Mutating a minibinder against a bacterial N-glycosidase

The target was a bacterial riboflavin biosynthesis intermediates N-glycosidase.

Target sequence: MAIYFYKVWQPYGCFSNFSPHSIHIQGTYWSTVEHYYQAQKFVGSVDAVIIPLIHAAATPEEAAALGRCSTRKCRRDWDLVKTQVMREAVLKKFLTHTEIKEVLLTTEDEILVENSPTDYFWGCGASKTGDNHLGKILMSVREEIRKLMSLSVISE

Starting minibinder sequence: MKSKIERIFELLFELFPLSPSVYKYAKKALEYYLKGDPEYEKYLEQWIKFFERILRKFRKKRR

Modelled complex:
């Protein structure tokens, strides 16, 4: 049976990119995965000036709005790198916050699905036919964390 | 006869000795949910199932 997640206030809300779980990447703190993801769109872009505004956004909703503005140009390779950018951030989040790492591990081998009604790339969409790349990343991160924990118990 | 909210707090209390770290997260998440969500009654059963799954997994590990 699949585990569906979406809003921060719902069960498994810590799986949302909007959850208030900060990450530290390359010397910079980001309030949420969403802040980091949206800012990464503009690294090396002519519109990189928006990055400090995204970083300083009071909410992940504001960060998302800043990152979705159609008048700004994303980095040229965005479509090639966006999934790895997301995976890096999600891994860091669950390695940083032990309590949600444990929640992720309690899902064992269940299929995880972002139940977004509108996002067919990261979530399943309203028709449940979306690619669910966020759910796939969460399951991949769950497995990577298990391997890291097994190696620390077994090796030495 | 217990309300769903009373059941949720019973499950949360049982979680503390099994995993203090998950207890801390779940307590904060539940407080945010109860305080801020105008539709909070809509998801009470989902919270019960969430806690029951977690408790089942931690009880298995303990045994």
């Amino acid at each position: 049976m699949a585990i569906y997640f979406y809003k921060v206030w719902q069960p498994y809300g810590c799986f949302s990119n909007f959850s208030p779980h900060s990450i530290h990447i390359q010397g910079t703190y980001w309030s949420t995965v969403e802040h980091y993801y949206q800012a990464q769109k503009f690294v090396g872009s002519v519109d990189a000036v928006i990055i400090p505004l995204i970083h300083a956004a009071a909410t992940p909703e504001e960060a998302a709005a800043l990152g979705r503005c159609s008048t700004r140009k994303c980095r040229r390779d965005w479509d090639l790198v966006k999934t790895q950018v997301m995976r890096e951030a999600v891994l860091k989040k669950f390695l940083t916050h032990t309590e949600i790492k444990e929640v992720l591990l309690t899902t064992e081998d269940e299929i995880l699905v972002e139940n977004s009604p509108t996002d067919y790339f990261w979530g399943c969409g309203a028709s449940k036919t979306g690619d669910n790349h966020l759910g796939k990343i969460l399951m991949s991160v769950r497995e990577e964390i298990r391997k890291l924990m097994s190696l620390s118990v077994i090796s030495e | 006869m217990k309300s769903k909210i009373e059941r949720i707090f019973e499950l949360l209390f049982e979680l503390f000795p099994l995993s203090p770290s998950v207890y801390k997260y779940a307590k904060k998440a539940l407080e945010y949910y109860l305080k801020g969500d105008p539709e909070y009654e809509k998801y009470l059963e989902q919270w019960i199932k969430f806690f029951e799954r977690i408790l089942r997994k931690f009880r298995k590990k303990r045994r």

All structures and outcomes described here were predicted by computer, and no binding was measured in the laboratory.

Design 1. The mutation Y43Q, in the binder's third helix, ranked lower than the starting sequence. Tyr43 had rested against Gln10 in a loop of the target, and glutamine still reached that residue. The partner therefore stayed the same, but a flexible polar chain may have covered the loop less well than a broad, rigid ring. The starting design remained the parent sequence.

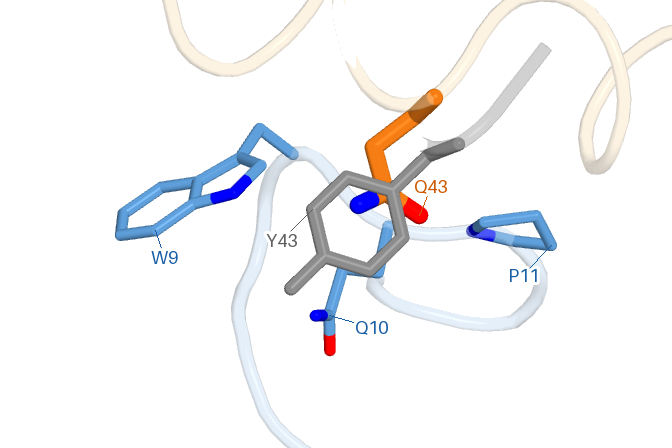
Y43Q beside target Trp9, Gln10 and Pro11, with the old side chain in gray, the new one in orange and the target's residues in blue. Here and below, any dashes link polar atoms that lie close in one sampled model; the description keeps to bonds found in a majority of the models.

Design 2. With S21P, in the second helix, the modelled interface improved. Ser21 had touched Glu99 on a target helix, whereas proline lay against both Glu99 and Glu102. Glutamate is charged at its tip but has a hydrocarbon stem, and proline offers more carbon surface to such a stem than serine does. Proline is also well tolerated at the beginning of a helix, where this residue sat. The design became the parent sequence.

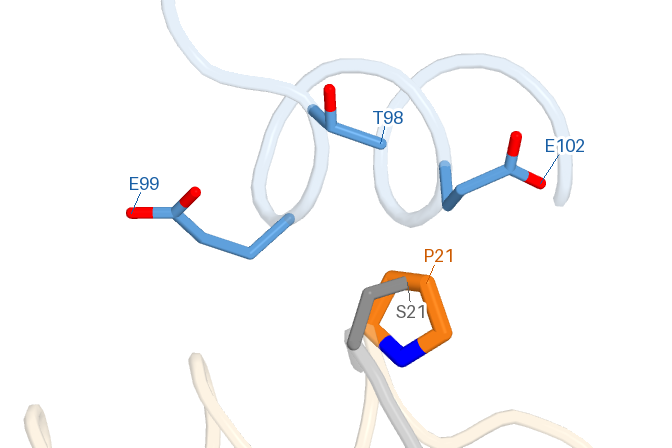
S21P with target Thr98, Glu99 and Glu102.

Design 3. A29S, further along the second helix, ranked higher than the parent sequence. Neither alanine nor serine made lasting contact with the target. Elsewhere, binder Tyr33 gained a contact with target Val8, while binder Tyr25 lost a hydrogen bond to the backbone of target Gly13. The added hydroxyl may have shifted the helix subtly, but these contacts did not explain the gain. Ser29 was carried forward along with Pro21.

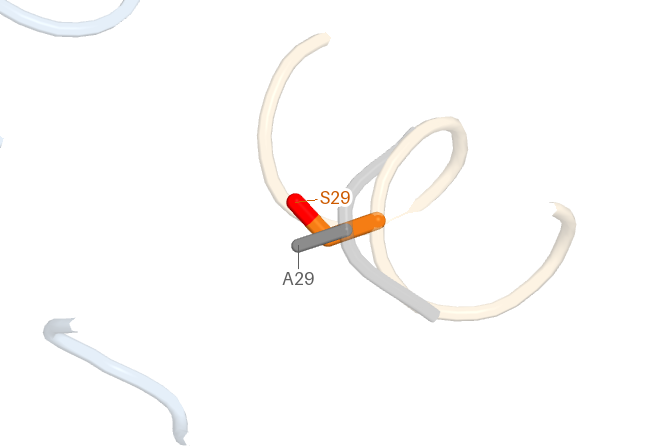
A29S, with no target residue near enough to be drawn.

Design 4. F50Y, in the third helix, made the modelled interaction much weaker. Phe50 had sat among target Pro11, Tyr12 and Val103, and tyrosine kept Pro11 and Tyr12 but lost Val103. Binder Tyr32 picked up target Trp9, yet the binder lost hydrogen bonds from Tyr25 to the target's Pro11 backbone and from Tyr43 to its Trp9, as well as the contact of Tyr33 with its Val8. A hydroxyl is costly to bury without a partner, so it probably suited this largely nonpolar site poorly. Phe50 was retained.

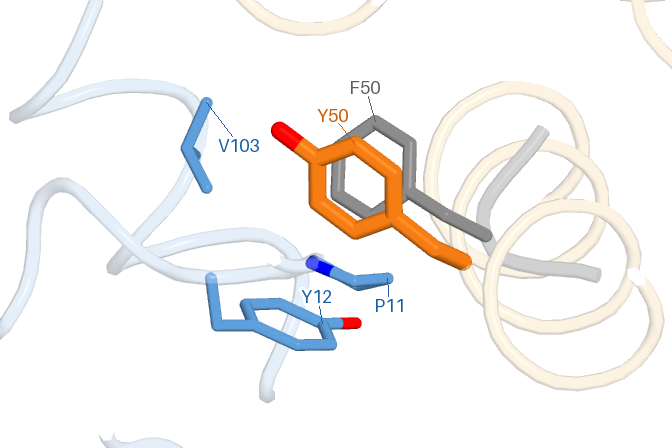
F50Y with target Pro11, Tyr12 and Val103.

Design 5. K61W, near the end of the third helix, ranked lower. Lys61 had only grazed target Glu108, and tryptophan found no consistent partner. The binder gained contacts through Ser19, Val22 and Tyr32 but lost others through Pro21, Tyr25 and Tyr33, including the hydrogen bond to the target's Pro11 backbone. Trading a positive charge near a glutamate for a large ring with nothing to rest on may have been the cost. The parent sequence was unchanged.

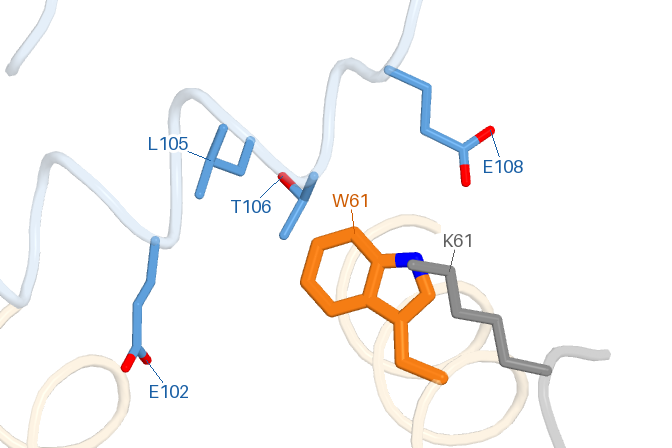
K61W near target Glu102, Leu105, Thr106 and Glu108.

Design 6. S19N, in the loop before the second helix, was expected to hurt binding. Ser19 had made no regular contact, while asparagine formed a hydrogen bond to target Glu102. Binder Val22 also gained target Glu99, and binder Asp37 engaged target Trp9. However, binder Pro21 lost target Glu102, Val22 lost target Val103, and Tyr25 lost its bond to the target's Pro11 backbone. An exposed hydrogen bond competes with water, and this one apparently did not repay the disturbance along the helix. Ser19 stayed.

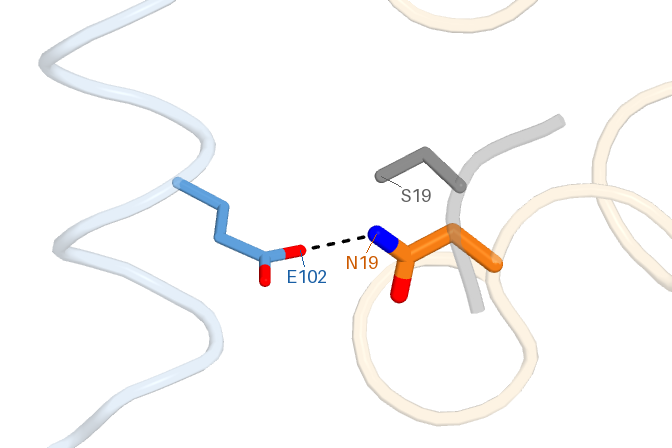
S19N with target Glu102.

Design 7. Y33M in the second helix and K57I in the third together made the modelled interaction stronger. Tyr33 had contacted target Val8 and Trp9, and methionine kept only Trp9, which binder Tyr32 now touched as well. Lys57 had lain against target Glu108, whereas isoleucine reached both Glu108 and Thr106. Binder Arg53 switched its salt bridge from target Glu110 to Glu108. The branched isoleucine plausibly suited the methyl group of Thr106 while leaving the nearby charge to arginine, but neither mutation could be credited alone. Both entered the parent sequence.

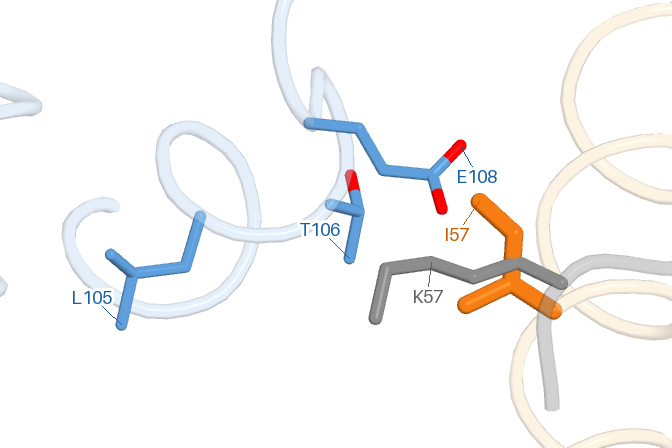
K57I with target Leu105, Thr106 and Glu108.

Design 8. The modelled interface deteriorated sharply with Y25A, in the second helix. Tyr25 had hydrogen-bonded to the backbone of target Pro11, Gly13 and Cys14 while nestling against Cys14, Ile100 and Val103. With alanine, the binder could no longer be placed reliably on the target. A methyl group supplies neither the ring's surface nor the hydroxyl's bonding, so the result suggested that Tyr25 was an anchor, without separating those two roles. Tyrosine was kept.

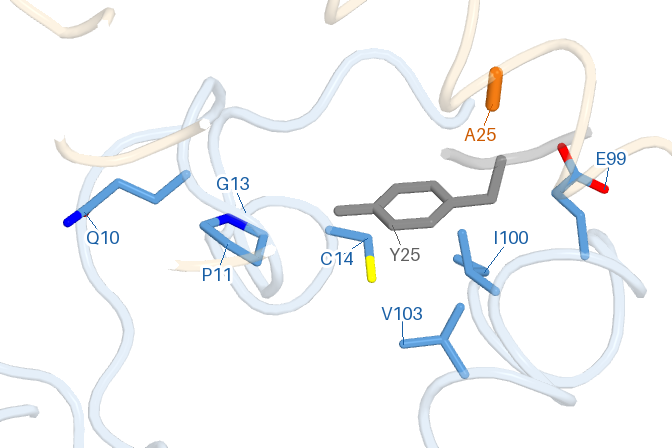
Y25A, overlaid on the parent sequence's pose, with target Pro11, Gly13, Cys14, Ile100 and Val103 among the residues drawn.

Design 9. R53H, in the third helix, ranked below the parent sequence. Arg53 had combined a hydrogen bond to the backbone of target Thr106 with a salt bridge to target Glu108. Histidine preserved the backbone bond but not the salt bridge, and binder Ser19 gained a hydrogen bond to target Glu102. Being shorter and mostly uncharged at neutral pH, histidine was probably a poorer match for this acidic loop. Arg53 remained.

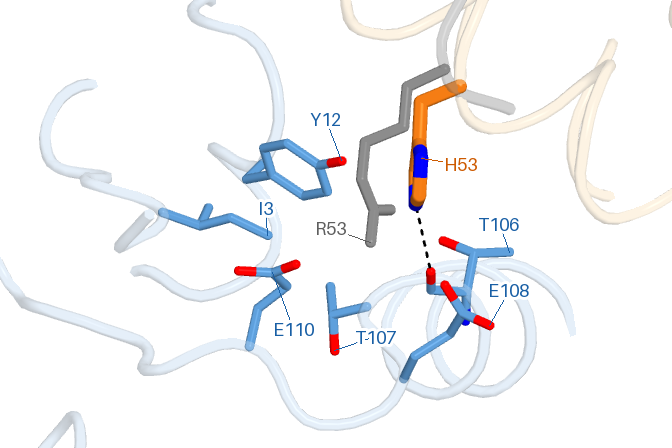
R53H with target Ile3, Tyr12, Thr106, Thr107, Glu108 and Glu110.

Design 10. F50W and I54Q, a turn apart in the third helix, left the ranking about the same. In this parent sequence Phe50 touched target Pro11 and Tyr12, and the larger tryptophan extended to Val103 too. Glutamine replaced the nonpolar contact between Ile54 and target Thr106 with a hydrogen bond, which threonine's hydroxyl readily allows. Both mutations may have been neutral, or one may have offset the other. Neither was adopted.

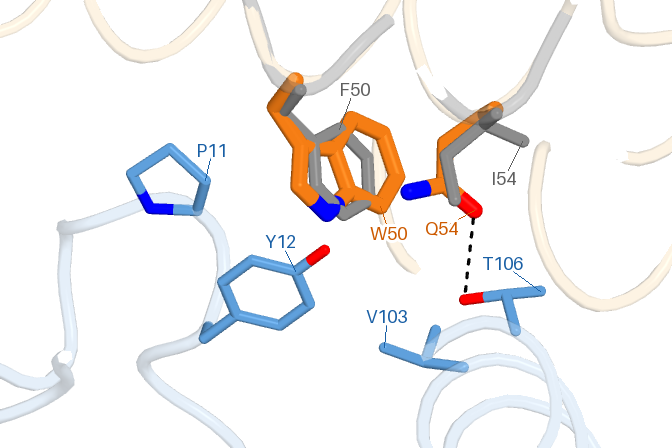
F50W and I54Q with target Pro11, Tyr12, Val103 and Thr106.

Design 11. F50Y, this time on the parent sequence containing Met33 and Ile57, ranked lower. Tyrosine touched target Pro11 and Tyr12 just as phenylalanine had, and binder Asp37 gained a contact with target Trp9, so the contacts did not reveal the cause. Since tryptophan had been accommodated alongside Gln54, size alone seemed an unlikely explanation. A poorly placed hydroxyl remained the simplest inference for both tyrosine designs, and Phe50 stayed.

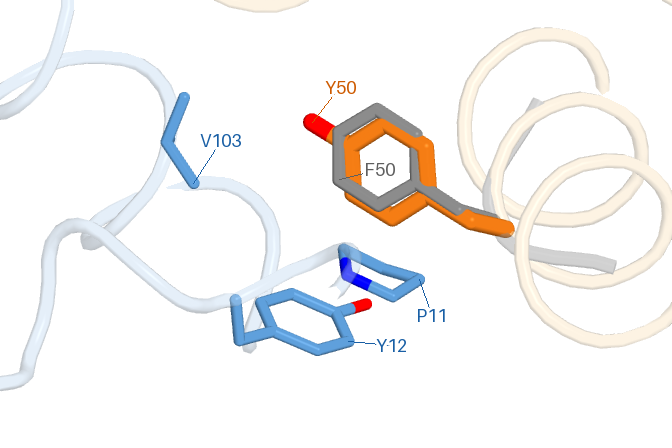
F50Y in the later parent sequence, with target Pro11, Tyr12 and Val103.

Design 12. F58L, toward the end of the third helix, made little difference to the modelled interface. Phe58 had leaned on target Thr106, but the smaller leucine did not consistently reach the target. Binder Ile57 also lost Thr106, while binder Phe50 gained target Val103. The contact made by Phe58 thus appeared dispensable, or was compensated by the adjustment nearby. The parent sequence was retained.

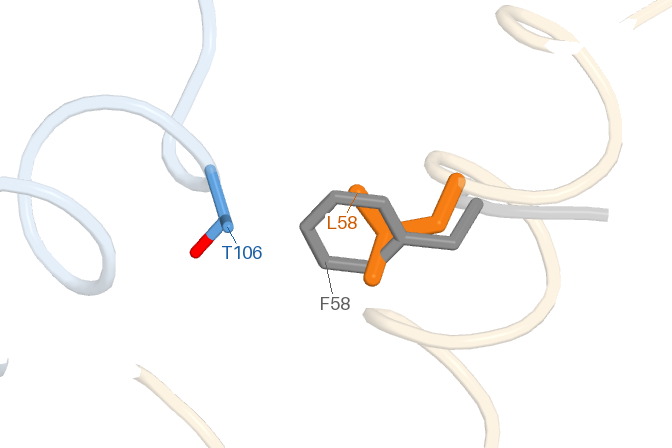
F58L with target Thr106.

Design 13. P21R and M33L, at opposite ends of the second helix, ranked about level with the parent sequence. Pro21 had contacted target Thr98 and Glu102, whereas arginine lay against Thr98 and Glu99 without forming a salt bridge. Leucine took over methionine's contact with target Trp9. Binder Ser19 gained a hydrogen bond to target Glu102, and binder Phe58 also touched that residue. Arginine's long stem may have supplied carbon surface much as proline had, suggesting that proline's ring was not essential. Neither mutation was carried forward.

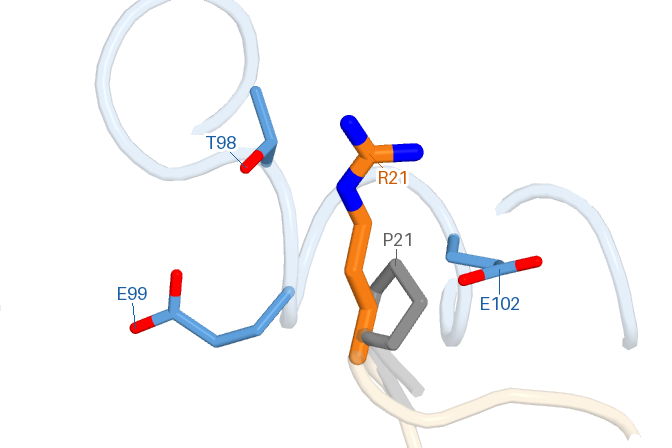
P21R with target Thr98, Glu99 and Glu102.

Design 14. With W47F, in the third helix, the modelled interaction got weaker. Trp47 had covered target Gln10 and Pro11 and hydrogen-bonded to the backbone of target Trp9. Phenylalanine still met Gln10 and Pro11, but it has no ring NH to donate and the bond disappeared. That loss, perhaps together with the smaller ring, apparently outweighed a new salt bridge between binder Arg53 and target Glu110. Trp47 was kept.

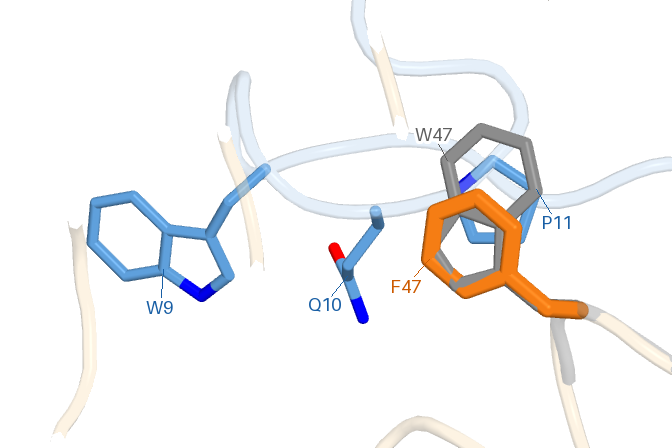
W47F with target Trp9, Gln10 and Pro11.

Design 15. M33L on its own had essentially no effect on the ranking. Leucine rested against target Trp9 as methionine had, and these similarly sized nonpolar side chains seemed interchangeable beside the indole ring. This also implied that P21R had been roughly neutral in design 13, rather than masking an effect of leucine. Met33 remained in the parent sequence.

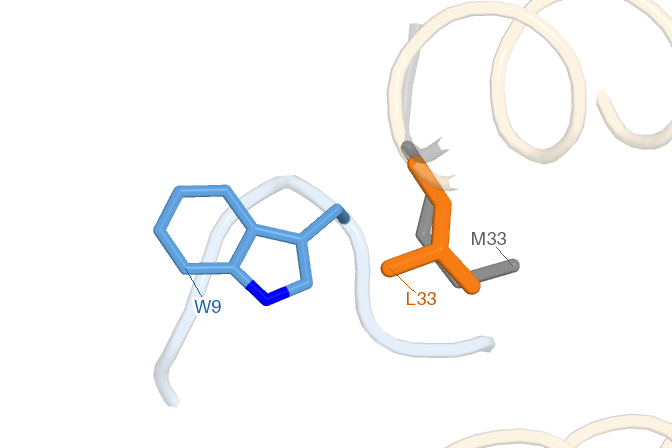
M33L with target Trp9.

Design 16. Y43N and W47K, both in the third helix, ranked far lower. Tyr43 had hydrogen-bonded to target Trp9 and lain against Trp9 and Gln10, but asparagine fell out of contact. Lysine preserved the bond that Trp47 had made to the target's Trp9 backbone while losing Gln10 and Pro11. Binder Ser19, Tyr32 and Asp37 gained contacts, whereas Pro21, Tyr25 and Met33 lost some. The damage could not be divided between the mutations, but it suggested that a hydrogen bond could not replace the aromatic cover over this target loop. Both were discarded.

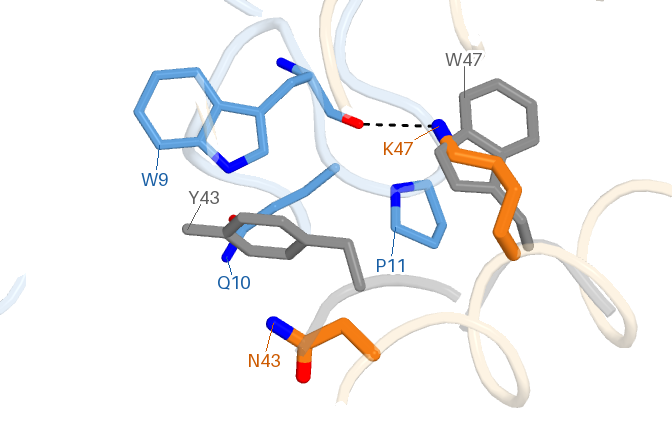
W47K and Y43N with target Trp9, Gln10 and Pro11.

Design 17. Y32M, in the second helix, left the modelled interaction about as strong as before. Methionine touched target Trp9 just as tyrosine had. Its flexible, sulfur-containing chain sits well against aromatic rings, so this position seemed to need no ring or hydroxyl of its own. With nothing gained, Tyr32 stayed.

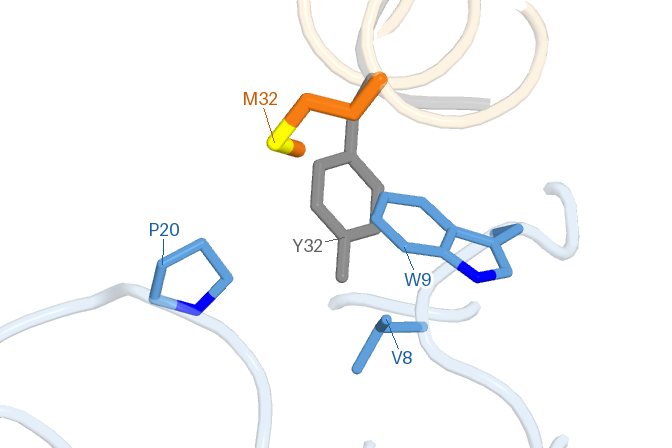
Y32M with target Val8, Trp9 and Pro20.

Design 18. The modelled interface deteriorated with R53Y, in the third helix. Arginine's salt bridge to target Glu108 and hydrogen bond to the target's Thr106 backbone gave way to glancing contacts with target Tyr12, Thr106, Thr107, Glu108 and Glu110. Binder Ile57 also lost target Thr106. Histidine and tyrosine had now both given up the salt bridge and ranked lower, which pointed to the value of a long, positively charged side chain here. Arg53 was retained.

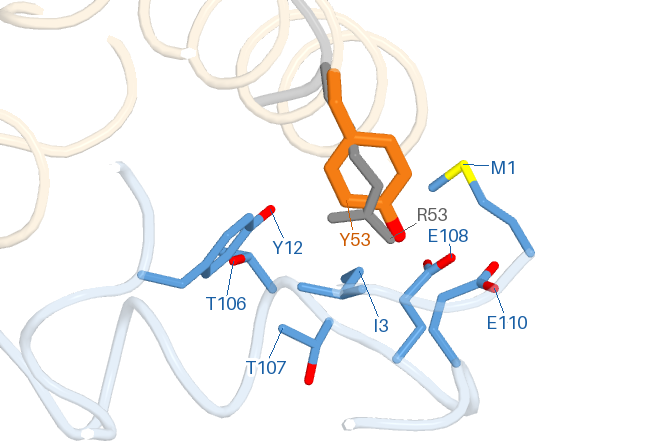
R53Y with target Ile3, Tyr12, Thr106, Thr107, Glu108 and Glu110 among the residues drawn.

Design 19. W47R, in the third helix, was expected to hurt binding severely. Where Trp47 had bonded to the backbone of target Trp9 and covered Gln10 and Pro11, the arginine variant yielded no trustworthy placement on the target. Arginine can donate hydrogen bonds, but it is charged and flexible and lacks the broad nonpolar face of an indole. Taken with the phenylalanine and lysine designs, this suggested that the site needed both the ring and its donor. The parent sequence stood.

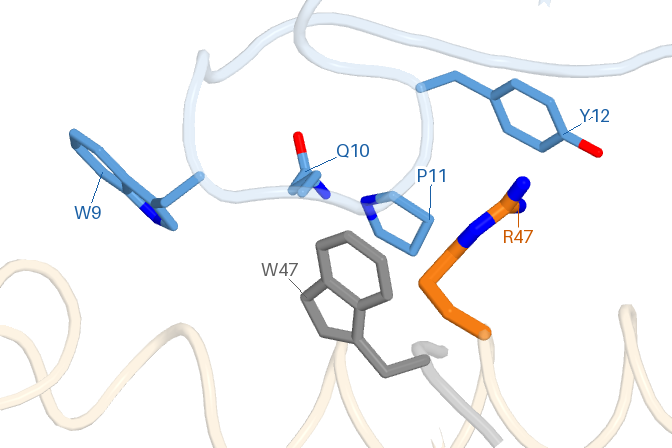
W47R, overlaid on the parent sequence's pose, with target Trp9, Gln10, Pro11 and Tyr12.

The best overall was design 7, which carried S21P, A29S, Y33M and K57I. It ranked far higher than the starting design, and its interface was predicted with confidence.

Final sequence: MKSKIERIFELLFELFPLSPPVYKYAKKSLEYMLKGDPEYEKYLEQWIKFFERILRIFRKKRR

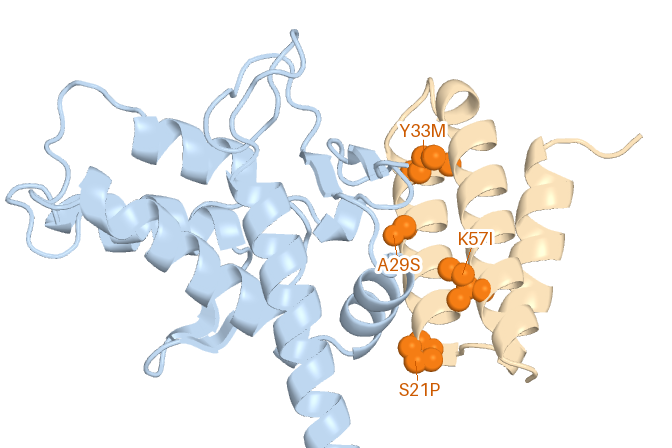
The whole final complex, with the target in pale blue, the binder in pale orange and the side chains that differ from the start as orange spheres.

The predictions favored a binder that held the target's Trp9 to Cys14 stretch with aromatic side chains. Binder Tyr25 linked the backbone there to target Ile100 and Val103, and binder Trp47 combined a broad ring with a backbone hydrogen bond. Binder position 43 did better with tyrosine than with an amide side chain, while position 50 favored phenylalanine over tyrosine, with tryptophan tolerated in the company of Gln54. Near target Thr106 and Glu108, the favored arrangement was a positively charged Arg53 on the binder, accompanied by Ile57, which had helped as a pair with Met33.

The binder's margins allowed more choice: proline or arginine at 21, tyrosine or methionine at 32, methionine or leucine at 33, and phenylalanine or leucine at 58. Ser29 was favored without a clear structural reason. The predictions argued against truncating Tyr25, putting a charged chain in place of Trp47, adding a hydroxyl to Phe50 or giving up the charge of Arg53. They also discouraged peripheral mutations such as Asn19 and Trp61, whose new contacts came with the loss of established ones.